Designing a minibinder for a Hymenobacter nuclear transport factor 2 family protein

The binder covers a mostly helical surface, bordered by a short strand and loops, on a nuclear transport factor 2 family protein from Hymenobacter. Every structure and binding verdict here comes from computation, not experiment.

Target sequence: MKRTLCLLFFALSCTLAVGQQKAAAKAADSEKTKAALIQLDQDWGAATVRNDLAFVQKLVADDCLFTEADGTVGTKAEMMADMQSGKSKTISNQPTEYNVRLFGPDMAVIRHNITTTGTENGKDASGEFRRMHVLVRRDGRWQVIDSQSVRVGPVSMASKP

Starting binder, 63 residues: MSKKQKEFKEDLKISLKEAKKQGNKKAIKYVKEAQKEFKKAGNKFTSEERTEVMNKIFSILMP

The predicted pose of the binder on its target:
């Protein structure tokens, strides 16, 4: 009886230790995934500055929608066509203040600030923005399925004399 | 022609130029066929069809 109780107590203690090791491994995997997604977004910003359409073609899902800071909604096809023609040009990107939320192994939301210089239809589109991207893992890779930008800081009405 | 249709016509021209620069025979053929179909259909060429064509073009130019 006492040896059986000692074995049961030992087995319970081992079960708790294994559970703690699994939780620590899951937390470490989540932090690796978040770091990889932050790097992916930084690579996307750099690719945009280089006008690297091949990178964008691979990252952005064919069904992705973009909500621009002026409230217009565009498709992947329109965004890539604007890059190809030069109607959309990004000169510099400086992303900061990353927050990544994971929703299981195959969905994430990235939020960040960004300071951008560039043009849209020949007009200055430089500014500071808060961006949000929804990503899903499809076909073994992360793809952007939705993206939204909000301009932060001075708006044109607030800055005009 | 609508602003979106004018932009699509120009986008096809730019894509054809890029396809020729690459020597990409598959892309050249596809873009020329798209230009023909757009000319034939005019305003009956829907926004969904324009999106589908451009997505396909980019998949051929950047496989």
């Amino acid at each position: 009886m006492k040896r059986t109780l000692c074995l049961l107590f030992f087995a319970l203690s081992c079960t708790l230790a294994v559970g703690q090791q699994k939780a620590a491994a899951k937390a470490a995997d989540s932090e690796k995934t978040k770091a990889a997604l932050i790097q992916l977004d930084q690579d996307w910003g750099a690719a945009t500055v280089r006008n690297d359409l091949a990178f964008v073609q691979k990252l952005v899902a064919d069904d992705c929608l973009f909500t621009e800071a002026d409230g217009t909604v565009g498709t992947k096809a329109e965004m890539m066509a604007d890059m190809q023609s030069g109607k959309s040009k990004t000169i510099s990107n400086q992303p900061t203040e990353y927050n990544v939320r994971l929703f299981g192994p195959d969905m994430a939301v990235i939020r960040h600030n960004i300071t951008t210089t560039g043009t849209e239809n020949g007009k200055d589109a430089s500014g500071e923005f808060r961006r949000m991207h929804v990503l899903v893992r499809r076909d073994g890779r992360w793809q952007v399925i939705d993206s939204q930008s909000v301009r932060v800081g001075p708006v044109s009405m607030a800055s005009k004399p | 022609m609508s602003k979106k249709q004018k932009e699509f016509k120009e986008d096809l021209k730019i894509s054809l130029k890029e396809a020729k620069k690459q020597g990409n025979k598959k892309a050249i053929k596809y873009v020329k066929e798209a230009q023909k179909e757009f000319k034939k259909a005019g305003n009956k060429f829907t926004s969904e069809e324009r999106t589908e064509v451009m997505n396909k073009i980019f998949s051929i130019l950047m496989p």

Each step edits the running best, initially this starting binder, and is compared with it.

1. Q: Is Asn55→Leu likely to hurt the interaction with the target? A: No, it is predicted to help, and becomes the running best. Asn55, in the binder's third helix, only grazes target Asp62, Lys76 and Ala77, while leucine settles against all three. Its nonpolar branch probably suits the alanine and the lysine's hydrocarbon stem. Binder Met62 loses contact with target Met80.

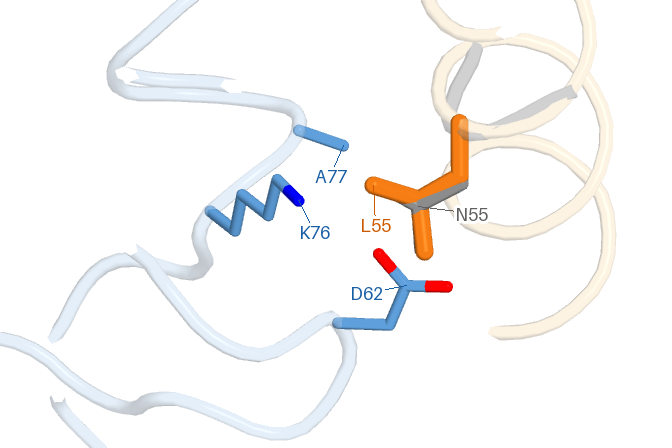
Asn55→Leu beside target Asp62, Lys76 and Ala77, with the old side chain gray, the new one orange and target residues blue. These views use one predicted model apiece and draw its polar contacts as dashes; a bond that most other predictions lack is treated as absent in the text.

2. Q: Do Ser15→Arg and Met62→Thr give better affinity than the running best has? A: No, far poorer predicted affinity, with no reliable placement on the target. Ser15, in the first helix, normally hydrogen-bonds to target Gln84, and Met62, in the closing loop, rests on target Leu53, Ala54 and Gln57. Arginine may be too long, threonine too short, or both.

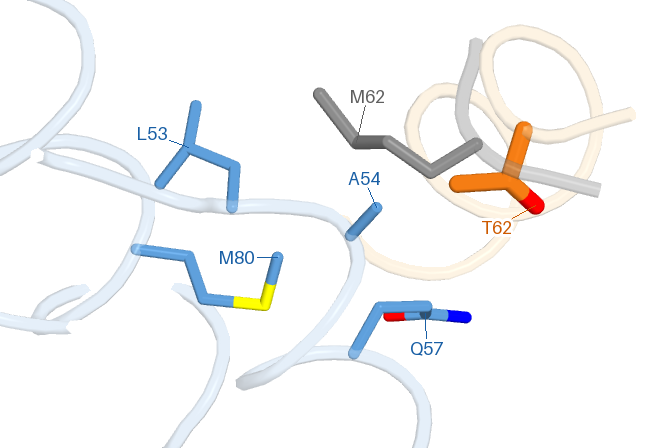
Met62→Thr, overlaid on the earlier pose, near target Leu53, Ala54, Gln57 and Met80.

3. Q: With Ile14→Phe, Ser15→Asn, Ser47→Arg and Met62→Tyr, is binding stronger or weaker? A: Stronger, by prediction, and all four edits carry forward. Ser47 has no steady partner, but Arg47 reaches from the third helix to hydrogen-bond with the target's Val73 backbone and form a salt bridge with its Glu78. The other three keep their predecessors' contacts. Binder Lys4 loses its own bridge to Glu78, and binder Phe58 leaves target Ala81. Arginine plausibly contributes, but no edit is isolated.

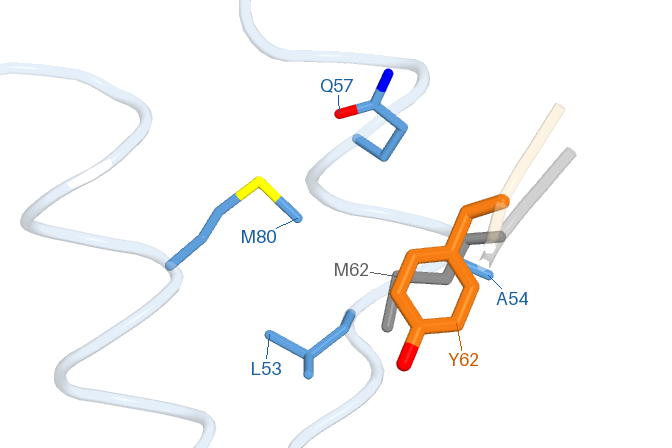
Met62→Tyr beside target Leu53, Ala54, Gln57 and Met80.

4. Q: Are Asp11→Glu, Leu55→Phe, Phe58→Glu and Tyr62→Ile likely to hurt? A: Yes, badly, in the model, which cannot place this variant with confidence. Asp11 only skims the target, but the other three original residues lie firmly against it. Putting a charge where Phe58 covers target Met80 and Gln84 is one likely cost.

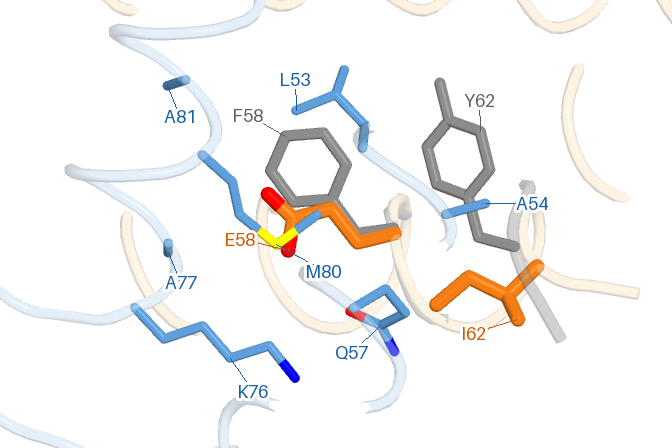
Tyr62→Ile and Phe58→Glu, overlaid on the earlier pose, near target Leu53, Gln57, Ala77 and Met80.

5. Q: Do Phe14→Leu, Asn15→Arg, Arg47→His and Phe58→Met improve affinity? A: No, predicted affinity is far poorer and the pose is uncertain. Three edits replace residues touching target Gln84, while histidine, shorter and mostly neutral, is unlikely to reproduce arginine's bridge to target Glu78. The blame cannot be divided here.

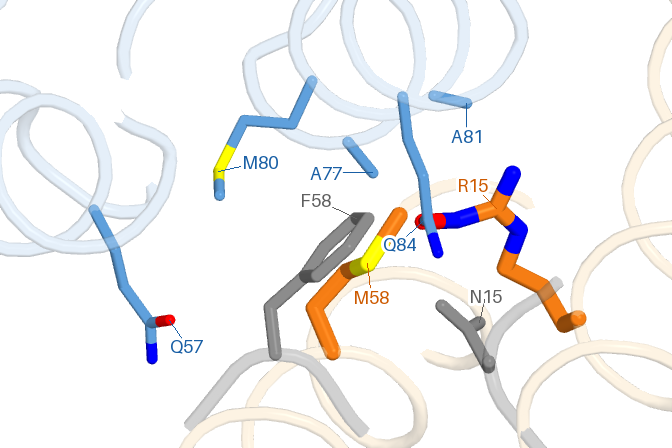
Phe58→Met and Asn15→Arg near target Ala77, Met80, Ala81 and Gln84.

6. Q: Stronger or weaker with Thr51→Glu, Met54→Gln, Leu55→Lys and Phe58→Thr? A: Much weaker, as computed, with no dependable pose. These third-helix residues face target Thr75, Lys76, Ala77, Met80 and Gln84. Making them more polar probably spoils a largely nonpolar fit, and Lys55 may also repel Lys76.

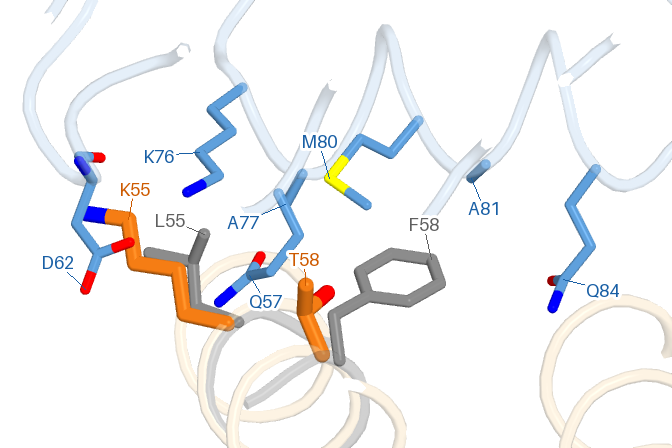
Phe58→Thr and Leu55→Lys, overlaid on the earlier pose, near target Lys76, Ala77, Met80 and Gln84.

7. Q: Is Phe58→Met alone likely to hurt? A: Yes, the predicted loss is large. Methionine still meets target Met80 but gives up Gln84. Being nonpolar is apparently not enough here: the broad, rigid ring seems needed to span both.

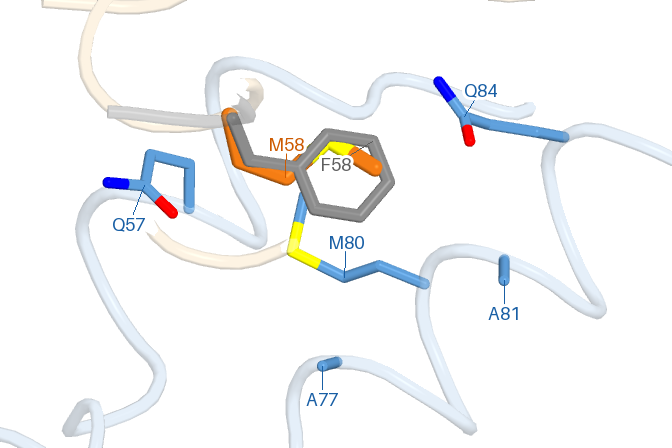
Phe58→Met beside target Met80, Ala81 and Gln84.

8. Q: Do Asp11→Phe and Ile57→Val give better affinity? A: Yes, better predicted affinity, and both join the running best. Asp11, in the first helix, brushes target Ala81, Gln84, Ser85 and Lys87, whereas phenylalanine sits firmly on Ala81, a small nonpolar surface suited to a ring. Binder position 57 has no steady contact either way, which points to Phe11 without proving it. Binder Met54 takes up target Ala77 as Thr51 leaves it, binder Phe14 loses target Ser85, and binder Lys3 and Lys4 approach the target's like-charged Lys87.

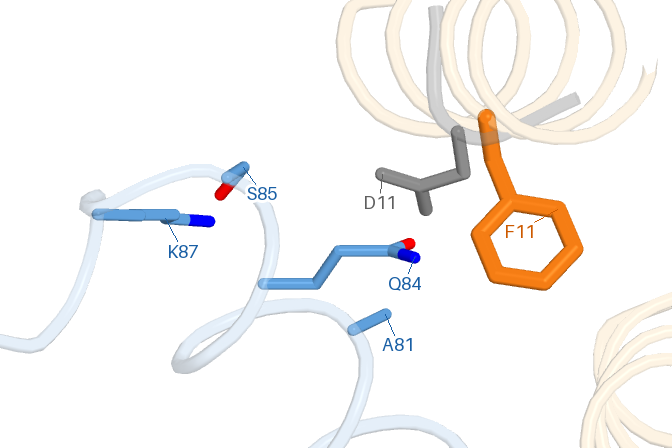
Asp11→Phe beside target Ala81, Gln84, Ser85 and Lys87.

9. Q: Stronger or weaker with Glu7→Gln and Thr51→Gly? A: Neither; predicted binding is about equal, and the running best stays. Glutamine gives up the first helix's salt bridge to target Lys87, and glycine loses threonine's contact with target Thr75, just grazing Ala77. Both lost contacts seem dispensable, although binder Lys3 also moves away from Lys87, which may compensate.

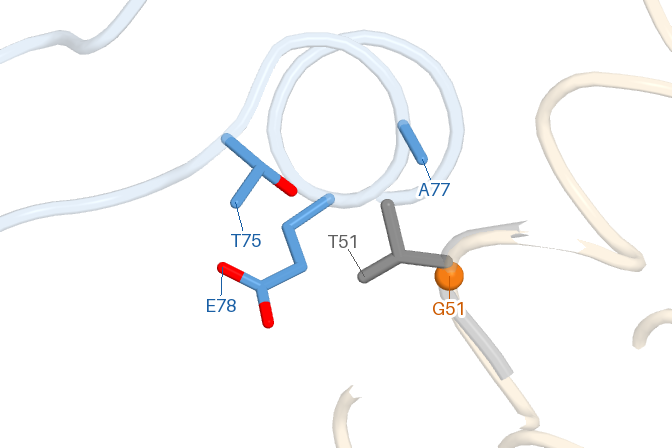
Thr51→Gly near target Thr75, Ala77 and Glu78.

10. Q: Is Phe14→Ile likely to hurt? A: No, the modelled interaction stays about the same, and Phe14 is kept. Both side chains lean on target Gln84, so this first-helix position apparently needs no ring.

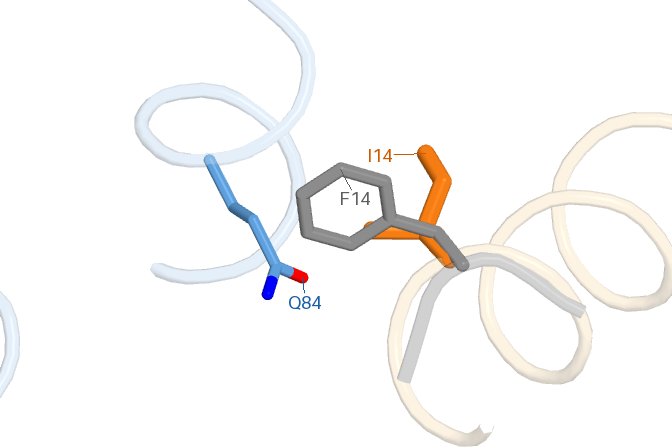
Phe14→Ile beside target Gln84.

11. Q: Do Phe14→Val, Asn15→Gln, Thr51→Ser and Leu55→Ile raise affinity? A: No, predicted affinity is far poorer. Gln15 keeps the hydrogen bond to target Gln84, but Val14 hardly reaches that residue and Ser51 leaves target Thr75. Ile55 holds only target Asp62, losing Lys76 and Ala77, perhaps because it branches closer to the backbone than leucine. The binder's Glu7 bridge and Arg47 hydrogen bond also go, so the damage may be cumulative.

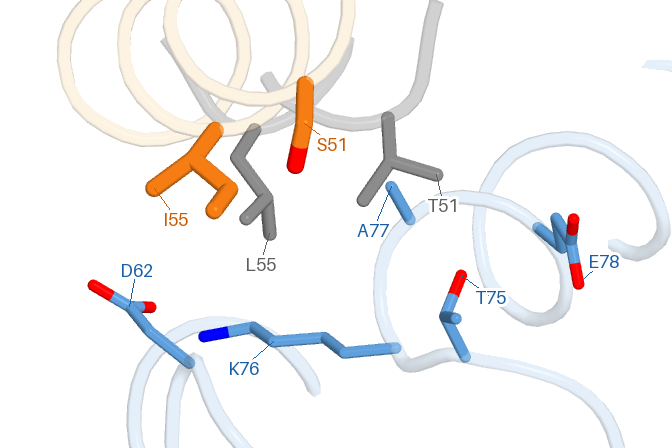
Leu55→Ile and Thr51→Ser near target Asp62, Thr75, Lys76 and Ala77.

12. Q: Stronger or weaker with Phe11→Tyr and Tyr62→Gly? A: Much weaker, by prediction. Tyr11 still covers target Ala81, but glycine has no side chain to lay across target Leu53, Ala54 and Gln57, making it the likelier cause. Binder Arg47 also trades both polar links for contact with target Thr75, while binder Lys4 regains target Glu78.

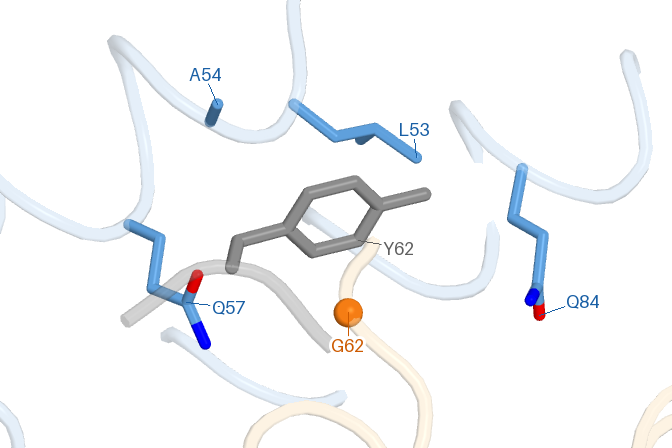
Tyr62→Gly near target Leu53, Ala54 and Gln57.

13. Q: Are Phe11→Ser and Arg47→Val likely to hurt? A: Yes, a large loss is expected. Serine leaves target Ala81 and only skims Gln84. Valine, short and uncharged, engages neither the target's Val73 backbone nor its Glu78. Binder Thr51 and Met54 lose contacts too, suggesting a wider loosening.

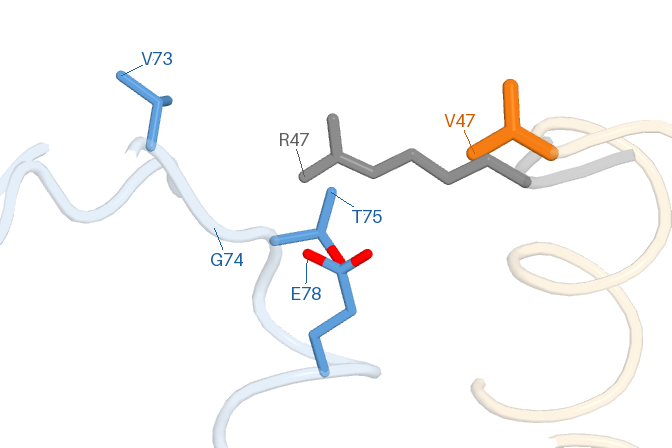
Arg47→Val near target Val73, Gly74, Thr75 and Glu78.

14. Q: Do Phe11→Leu and Leu55→Asn give better affinity? A: No, poorer predicted affinity. Leu11 retains target Ala81. Asn55 touches target Asp62 and hydrogen-bonds to its backbone, but misses Lys76 and Ala77. Together with step 1, this suggests that nonpolar coverage is worth more here than that bond, though Leu11 may share the cost.

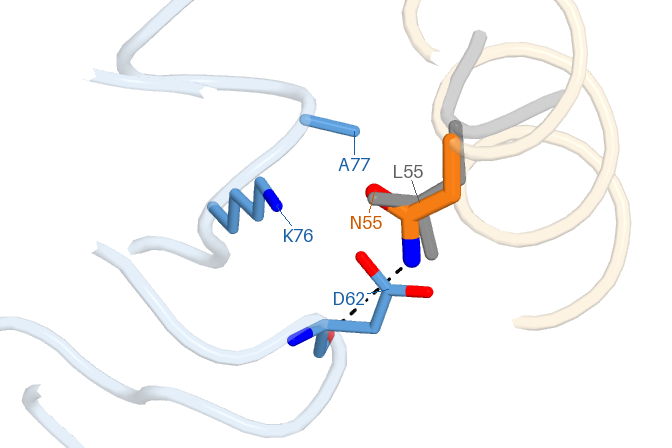
Leu55→Asn beside target Asp62, Lys76 and Ala77.

15. Q: Stronger or weaker with Phe58→Leu and Pro63→Asp? A: Much weaker, as modelled. Asp63, at the binder's tip, gains a hydrogen bond to target Gln57 that proline lacks. But where Phe58 spans target Met80, Ala81 and Gln84, leucine keeps only Met80, echoing methionine in step 7.

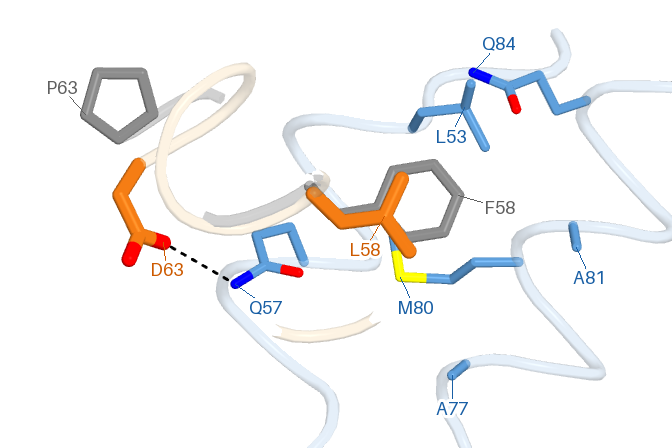
Phe58→Leu and Pro63→Asp near target Gln57, Met80, Ala81 and Gln84.

16. Q: Are Asn15→Tyr and Pro63→Glu likely to hurt? A: Yes, severely, by prediction. Tyrosine touches target Gln84 without asparagine's hydrogen bond, and position 63 has no steady partner before or after. Binder Phe58 slips from target Ala81 and Gln84 toward Ala77, so the bulky tyrosine may be disturbing the neighbouring fit.

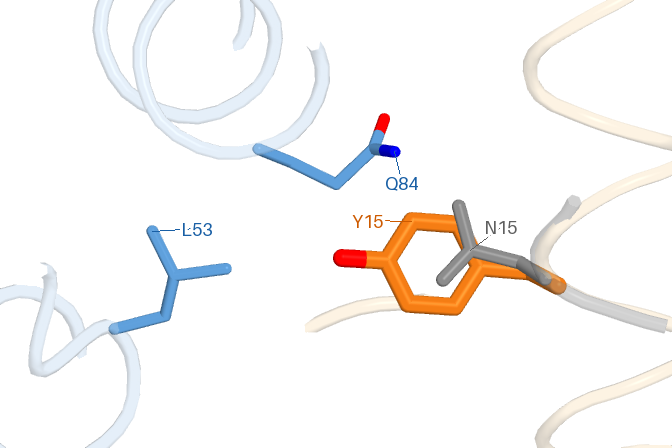
Asn15→Tyr near target Leu53 and Gln84.

17. Q: Do Phe58→Leu and Tyr62→Phe improve affinity? A: No, predicted affinity is far poorer. Phe62 preserves tyrosine's contacts with target Leu53, Ala54 and Gln57, while Leu58 again keeps only target Met80. Losing the ring at 58 is the probable cause.

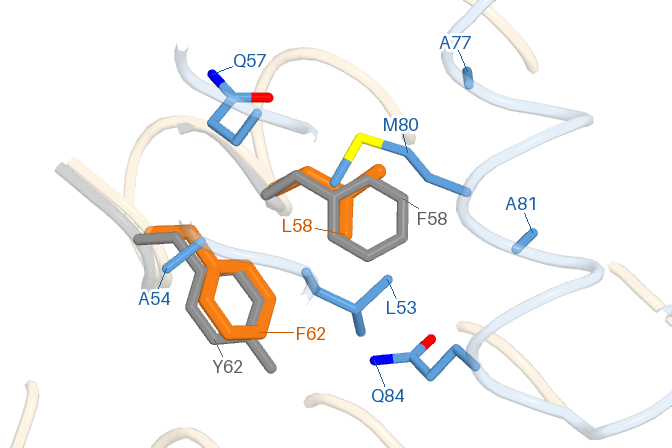
Tyr62→Phe and Phe58→Leu near target Leu53, Gln57, Met80 and Gln84.

The best design overall comes from step 8 and carries the edits of steps 1, 3 and 8. It is predicted to bind far better than the start, with a confidently modelled interface.

Final binder: MSKKQKEFKEFLKFNLKEAKKQGNKKAIKYVKEAQKEFKKAGNKFTREERTEVMLKVFSILYP

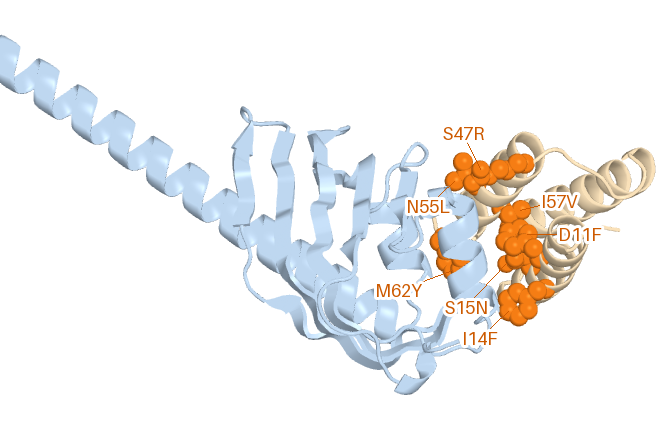
The final complex, with the target pale blue, the binder pale orange and side chains that differ from the start as orange spheres.

Against this target, the predictions most clearly favor binder Phe58, spanning target Met80, Ala81 and Gln84, and binder Leu55, covering target Asp62, Lys76 and Ala77. With less certainty, since these edits come in groups, they favor a large nonpolar side chain at binder 11 over target Ala81, a bulky one at binder 62 across target Leu53, Ala54 and Gln57, and arginine at binder 47 for the target's Val73 backbone and Glu78. Beside target Gln84, they favor a compact hydrogen-bonding residue at binder 15 and accept phenylalanine or isoleucine at 14. Binder positions 7 and 51 appear more forgiving. The changes to avoid are losing the ring at 58, making 55 polar, shrinking 47 or 62 sharply, and putting a large side chain at 15.